# Side chains and strand pairing in a minibinder against a peptidase C-terminal domain protein

The target is a peptidase C-terminal archaeal/bacterial domain-containing protein from an Acidobacteriota bacterium, possibly a single domain of it.

Target sequence: MRRLTLPLAGLLCALGAAACGSSLLSQIPTAPSSSPKTDTFAGQLTTNGGTSFSFTTVASGPVKATLTDVGGGVAIGFSLGTWDGTTCHLVMANDAAVAGAVLSGTASSAGTYCVRVYDPSPSTVTDAVSYSVNVEYPGPKT

The starting 80-residue minibinder: QELFEVEVELDDGRKFKFTVAANAIFRYEGYRFIFHYDPKTKTATIIVIKDGKVVEFKMKPGEKPSDDKLSLKFKRKKPQ

Predicted starting complex, target first:
């Protein structure tokens, strides 16, 4: 073998060895680490009001919040965020949510998250407005 | 009331979805989106606002307009 090709061949052999390792790593685990869990929250929203509800994921995975009902056909604020123990930090929001509105994202890790309903700016809640919210998230395996 | 699913994909690969009415205002982090669907032309207009910059997209269902920051698509969702 020519001396110039041996150093390059060594590097190419290393790449070939990586291909062997890649084949062994292509096996896919199938067992889920969580099961979908649904929490339901309901209440009354007052003028200039807002209420947060926390939920805890046990793994990374899809989060889907649905505003299932809003009294009087009123459009309200509806948001999904991260919970720090005191405050729901906004990640995504709909400031004019009607019944059937959905917020869908991915929790990047196990942790505590939140949904919030609120009277948006400018205000749409001139009297108390009932609401119902469903949240589907990665919960404990069943 | 007619609803629409709007999907946003950011340039870092993050995807998120909203189900919204034909006229909606929604936010993700520092982005703000203004959505309007015209049933006569079957066309949506989405205005994207970030850091004072404003970009407008016009699109039909199945189209995926984009710029260097994000791509968008939408579909109609039928009421039950």
């Amino acid at each position: 073998m020519r001396r110039l090709t041996l150093p390059l061949a060594g590097l190419l052999c290393a790449l070939g060895a990586a291909a062997c390792g890649s084949s062994l790593l292509s096996q896919i685990p199938t067992a889920p680490s969580s099961s979908p869990k649904t929490d339901t929250f309901a209440g009354q929203l007052t003028t200039n009001g807002g209420t947060s509800f926390s939920f805890t994921t046990v793994a990374s995975g899809p989060v889907k919040a649905t505003l299932t009902d809003v009294g009087g056909g009123v459009a309200i604020g509806f948001s999904l965020g991260t919970w720090d123990g005191t405050t729901c930090h906004l990640v995504m929001a709909n400031d004019a949510a009607v019944a059937g509105a959905v917020l869908s994202g991915t929790a990047s890790s196990a942790g505590t998250y939140c949904v919030r309903v609120y009277d948006p700016s400018p205000s749409t809640v001139t009297d108390a407005v009932s609401y119902s919210v469903n949240v589907e998230y990665p919960g404990p395996k069943t | 009331q007619e609803l629409f699913e709007v999907e946003v994909e950011l340039d870092d690969g993050r995807k998120f979805k909203f189900t919204v009415a034909a006229n909606a205002i929604f936010r993700y982090e520092g982005y703000r989106f203004i959505f309007h669907y015209d049933p006569k032309t079957k066309t949506a207009t989405i205005i994207v606002i970030k850091d004072g910059k404003v970009v407008e997209f016009k699109m039909k269902p199945g189209e995926k307009p984009s710029d260097d920051k994000l791509s968008l698509k939408f579909k109609r969702k039928k009421p039950q």

The site consists of two target strands, L90 to N94 and G100 to G105, the loop between them, and nearby Y118. The binder pairs its second strand with target V102 and S104. Its third strand and the following loop run alongside target V91, A93 and D95. Binder F16, F18 and Y28 gather around target M92, while binder R27 reaches target D95 and Y118.

All structures and outcomes here come from computation, not measurement. Each step is compared with the reference, the best design up to that point.

## Step 1: Position 26

Mutating F to Q at position 26, in the binder's third strand, is predicted to weaken binding greatly. The phenylalanine rests against target N94, whereas the variant cannot be placed on the target with confidence. Although the neighbour is polar, the position seems to need a nonpolar side chain.

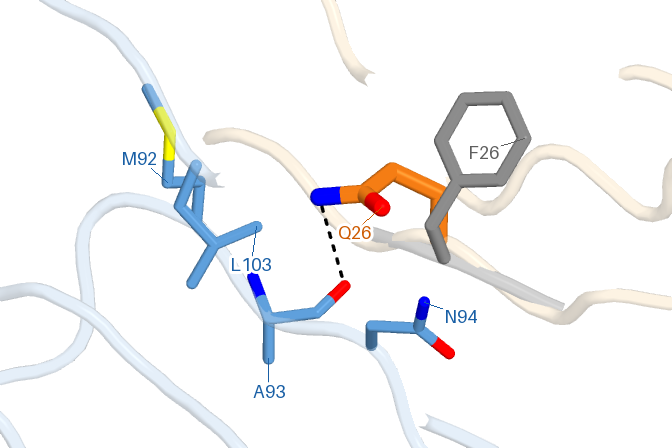
F to Q at position 26 near target M92, A93, N94 and L103, with the old side chain gray, the new one orange and target residues blue. In every panel, a dashed line is a polar contact in that particular model; a bond that most other predictions lack is treated as absent in the text.

## Step 2: Position 1

Q to M at position 1 gives a predicted loss. Both versions of the binder's first residue lie against V98 in the target loop. Methionine might seem the better partner for valine, but it adds no contact, and the contacts leave the loss unexplained.

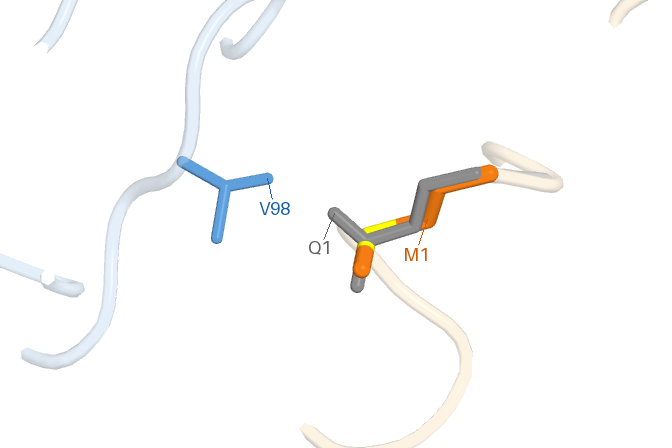
Q to M at position 1, beside target V98.

## Step 3: Position 27

With R to K at position 27, in the third strand, the predicted effect is strongly negative. Lysine keeps the backbone hydrogen bond to target A93 and the salt bridge to D95, but loses the packing against A93 and the hydrogen bond to Y118. Binder F26 also comes away from target N94. Charge alone appears insufficient: arginine's broad guanidinium group can serve several partners at once.

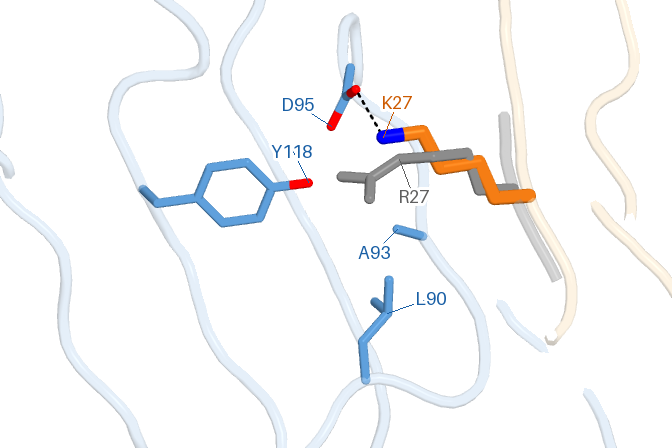
R to K at position 27, with target L90, A93, D95 and Y118.

## Step 4: Position 27

R to F at position 27 is far inferior by the score, and no reliable complex emerges. A phenyl ring offers a flat surface, but it can neither pair with the charge of target D95 nor replace the hydrogen bond to Y118, which probably accounts for the loss.

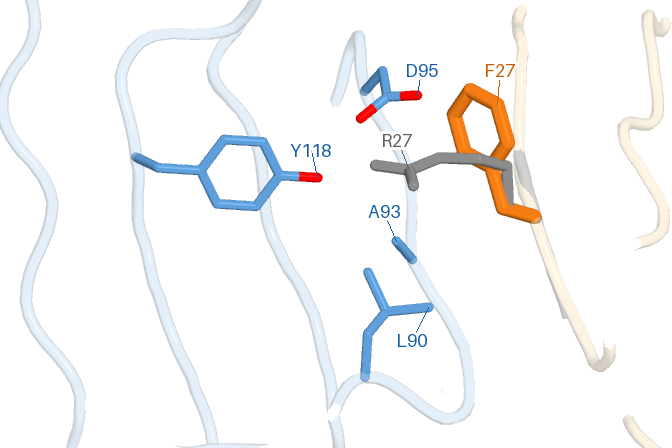
R to F at position 27, overlaid on the reference pose near target A93, D95 and Y118.

## Step 5: Positions 18 and 27

Combining F to I at position 18 with R to M at position 27 makes the design much less likely to bind, by the model. Its placement becomes uncertain. Isoleucine shrinks the second-strand side chain that covers target M92 and L103, and methionine lacks arginine's charge and hydrogen-bond donors. Either mutation could be responsible.

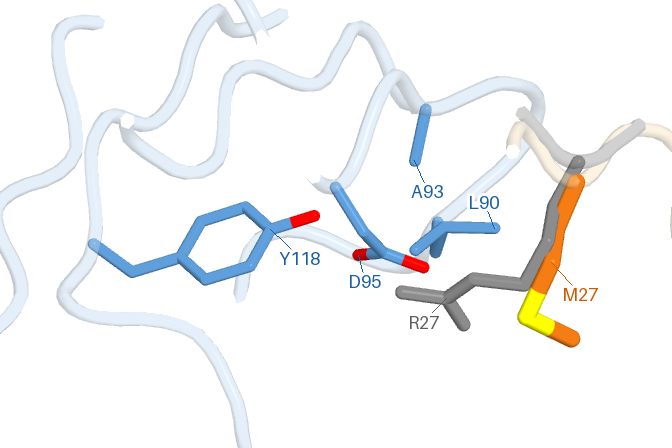
R to M at position 27, overlaid on the reference pose near target A93, D95 and Y118.

## Step 6: Position 21

A to V at position 21, in the loop after the second strand, brings a large predicted loss. Both residues only graze target V98, but contacts disappear elsewhere: binder Q1 with target V98, F26 with N94, and Y28 with M92. The branched side chain may shift how the binder sits.

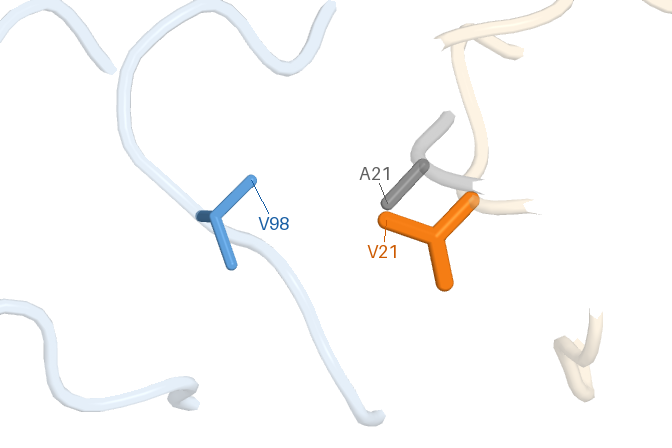
A to V at position 21, beside target V98.

## Step 7: Positions 1 and 26

Together, Q to M at position 1 and F to Y at position 26 are predicted to weaken binding sharply. The model no longer settles on a complex, so neither the V98 nor the N94 contact on the target can be confirmed. M1 alone cost less, which suggests that tyrosine's hydroxyl adds a penalty, though Y26 is not tested separately.

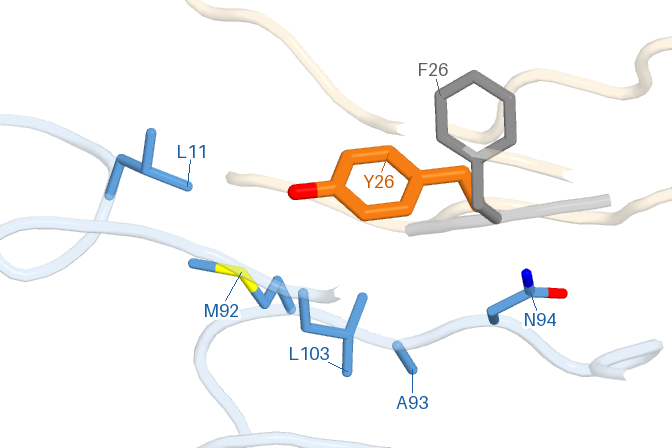
F to Y at position 26, with target M92, A93, N94 and L103.

## Step 8: Position 18

For F to K at position 18, the predicted effect is heavily negative. The ring that lies across target M92 and L103 is gone, and the variant has no dependable binding mode. Placing a charged amine against this hydrophobic patch probably costs both packing and hydration.

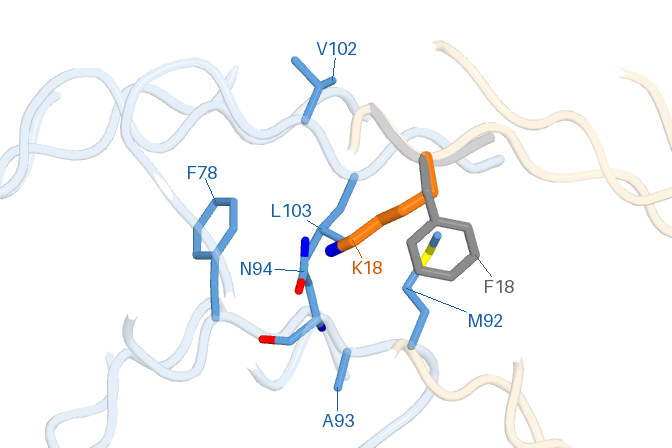
F to K at position 18, overlaid on the reference pose near target F78, M92 and L103.

## Step 9: Position 20

V to S at position 20, in the second strand, is much inferior by the score. Contact with target N94 is marginal before and after, and binder Q1 loses target V98. So little direct change hardly explains the result; valine, a good strand former, may be supporting the binder's own structure.

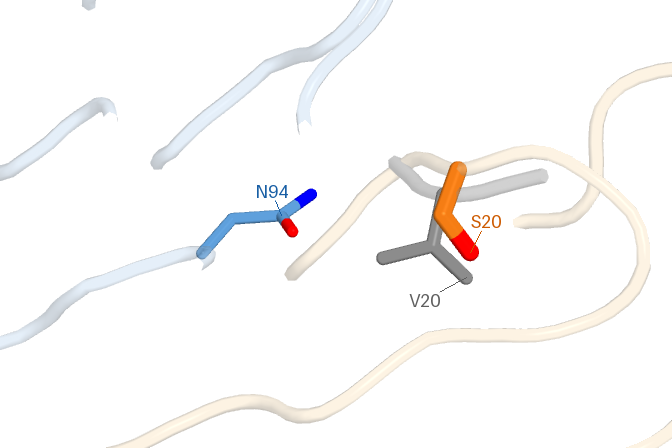
V to S at position 20, beside target N94.

## Step 10: Position 19

T to I at position 19 is predicted to strengthen binding. Both second-strand residues make a backbone hydrogen bond to target V102 and pack against it. Isoleucine keeps threonine's strand-friendly branching while presenting a larger, wholly nonpolar surface, plausibly a better match for valine. The I19 design becomes the reference.

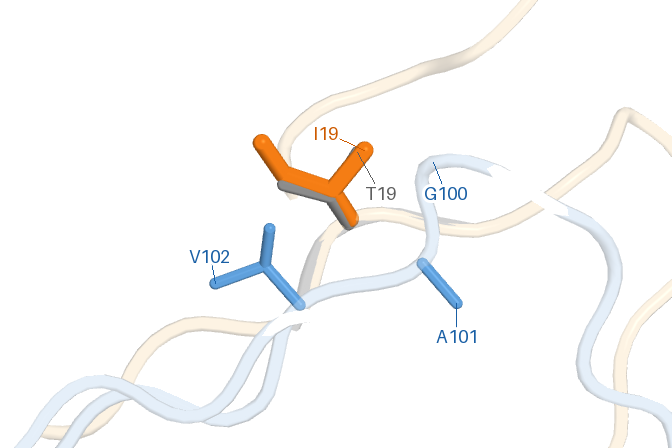
T to I at position 19, with target G100, A101 and V102.

## Step 11: Position 17

K to T at position 17 leaves predicted binding essentially unchanged. This second-strand residue bonds to target S104 through its backbone, which threonine does equally well. The reference keeps K17.

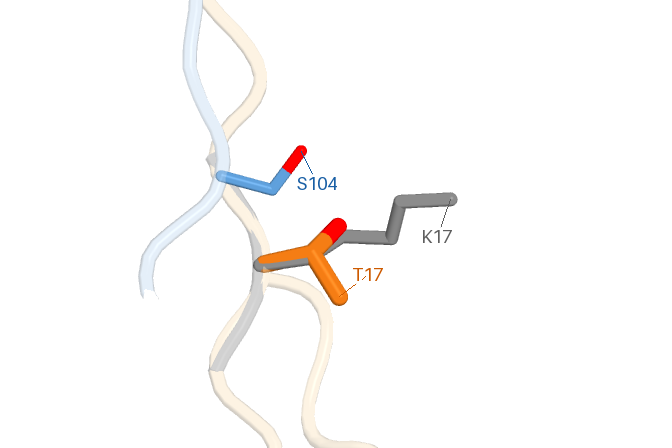
K to T at position 17, beside target S104.

## Step 12: Position 16

After F to Q at position 16, the design is far less likely to bind, by the model. The second-strand phenylalanine leans on target M92, and without it the complex cannot be confidently modelled. A polar amide seems a poor substitute for a ring against methionine.

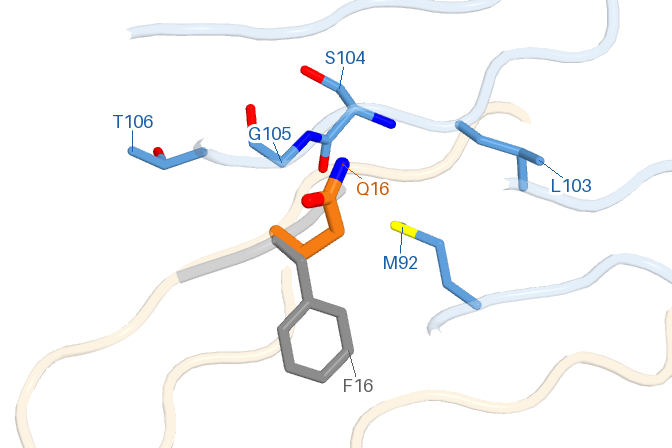
F to Q at position 16, overlaid on the reference pose near target M92, L103 and S104.

## Step 13: Position 25

I to D at position 25, in the third strand, produces a steep predicted loss. The backbone hydrogen bond to target D95 survives, but the new carboxylate sits close to that residue's own negative charge. Repulsion is the likely cause.

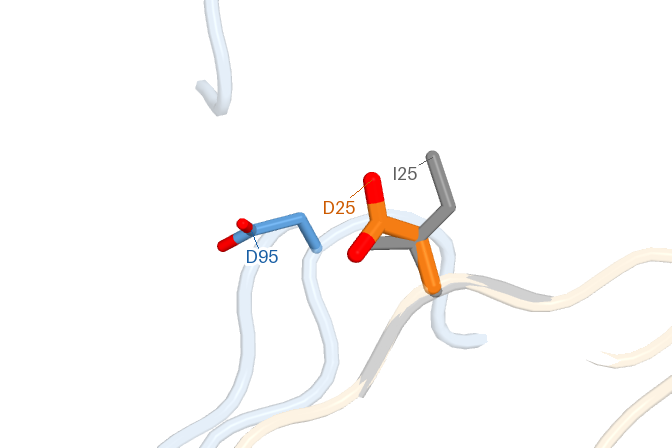
I to D at position 25, beside target D95.

## Step 14: Positions 19 and 29

Pairing I to V at position 19 with E to A at position 29 has a negative predicted effect. Valine retains the backbone bond and packing with target V102. In the loop after the third strand, A29 loses the backbone bond to target V91 and only brushes it. Binder I25 gains contact with target D95, evidently without compensating. The lost bond is a plausible cause, but the smaller V19 may also contribute.

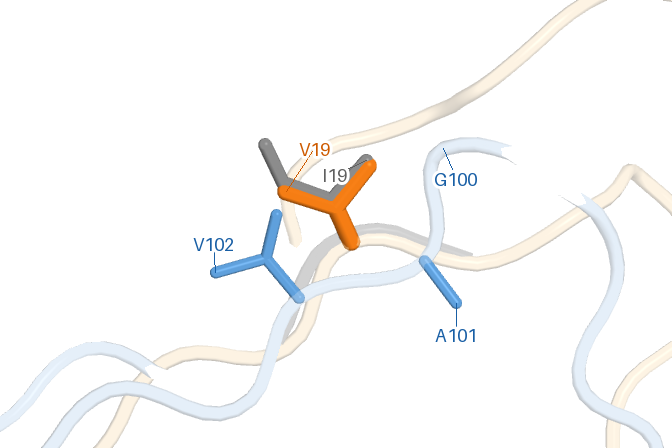
I to V at position 19, with target G100, A101 and V102.

## Step 15: Position 19

I to W at position 19 is predicted to weaken binding substantially. Tryptophan preserves the interactions with target V102 and also reaches A101, but binder Y28 loses target M92. The bulky ring may gain its local contact by displacing the rest of the interface.

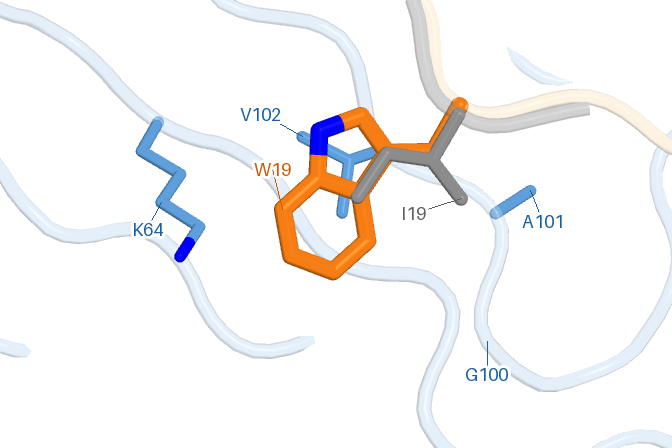
I to W at position 19, with target K64, G100, A101 and V102.

## Step 16: Position 26

F to L at position 26 yields a predicted gain. Leucine still lies against target N94, and binder A21 now makes firm contact with target V98. A smaller hydrophobic residue may let the binder settle closer to the target loop. Given the glutamine and tyrosine variants, nonpolar character seems more important here than a ring. L26 joins I19 in the reference.

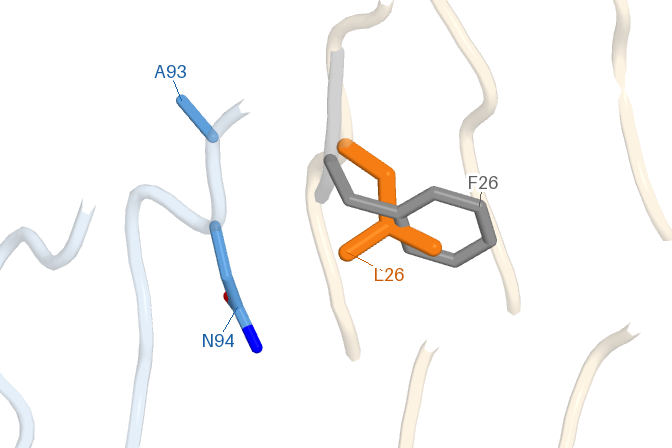
F to L at position 26, with target A93 and N94.

## Step 17: Position 27

R to N at position 27 is markedly inferior by the score, and the variant finds no convincing position on the target. In the current reference, arginine lies along target L90 as well as A93, while engaging D95 and Y118. Asparagine is neutral and probably too short to span these partners.

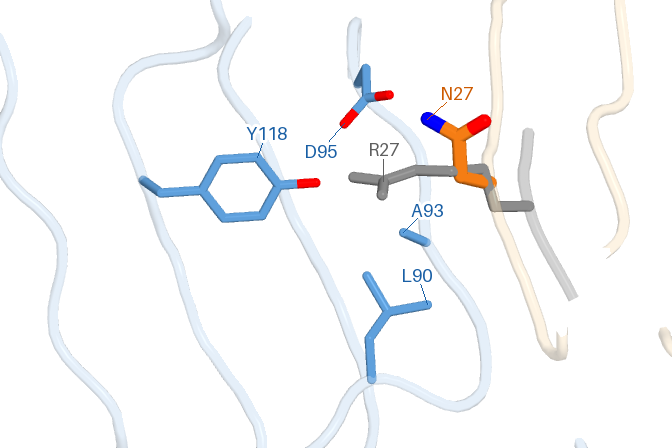
R to N at position 27, overlaid on the reference pose near target L90, A93, D95 and Y118.

## Step 18: Position 17

The predicted effect of K to E at position 17 is neutral. The backbone bond to target S104 persists through the charge reversal, again suggesting that the side chain contributes little. K17 stays.

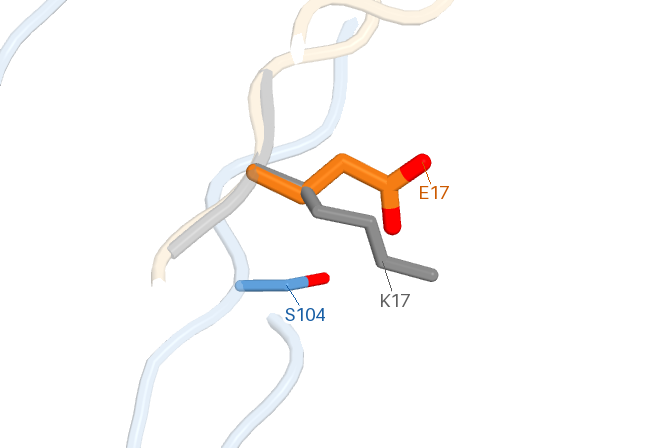
K to E at position 17, beside target S104.

## Step 19: Positions 25 and 42

With I to P at position 25 and K to D at position 42, the design is more likely to bind, by the model. Proline keeps the backbone hydrogen bond to target D95, necessarily through its carbonyl because it has no amide hydrogen. Its ring also nestles against target D95 and A96. Position 42, in the fifth strand, has no consistent target contact in either form. Proline's fit is the more visible explanation, but neither mutation is isolated. Both are carried forward.

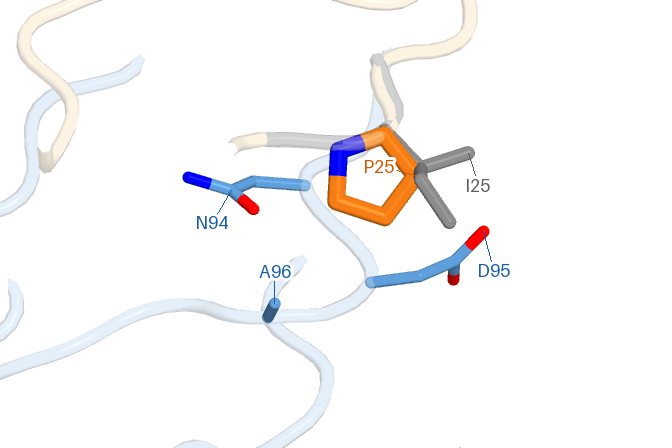
I to P at position 25, with target N94, D95 and A96.

## The final design

The best design carries I19, P25, L26 and D42. It is far superior to the start by the score, and its interface is confidently predicted.

Final sequence: QELFEVEVELDDGRKFKFIVAANAPLRYEGYRFIFHYDPKTDTATIIVIKDGKVVEFKMKPGEKPSDDKLSLKFKRKKPQ

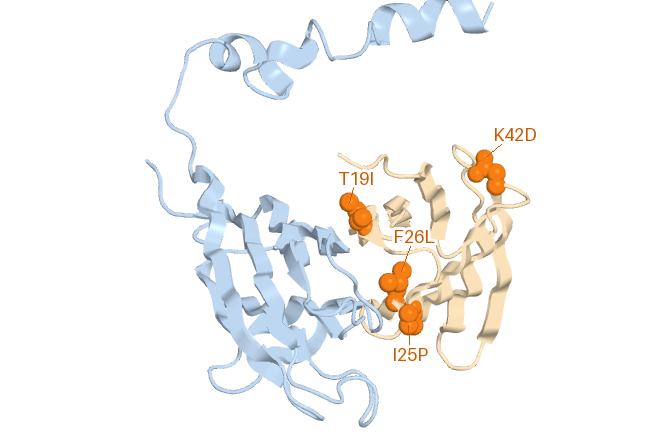
The final complex, with the target pale blue, the binder pale orange and side chains that differ from the start as orange spheres.

## What this target wants

The predictions favor a binder that pairs with both target strands, using the backbone at positions 17 and 19 for target S104 and V102, and at 25, 27 and 29 for D95, A93 and V91. Binder F16, F18 and Y28 cover target M92, with F18 also reaching L103. Arginine at 27 links target D95 and Y118 while lying along L90 and A93, and no tested replacement matches it.

Around these anchors, the model prefers modest nonpolar side chains: isoleucine at 19, valine at 20, alanine at 21, leucine at 26 and, at least alongside D42, proline at 25. Position 17 accepts positive, neutral or negative side chains.

The predictions argue against polar or charged replacements at 16, 18, 20 and 26, a negative charge at 25 beside target D95, methionine at 1, and extra bulk such as tryptophan at 19 or valine at 21.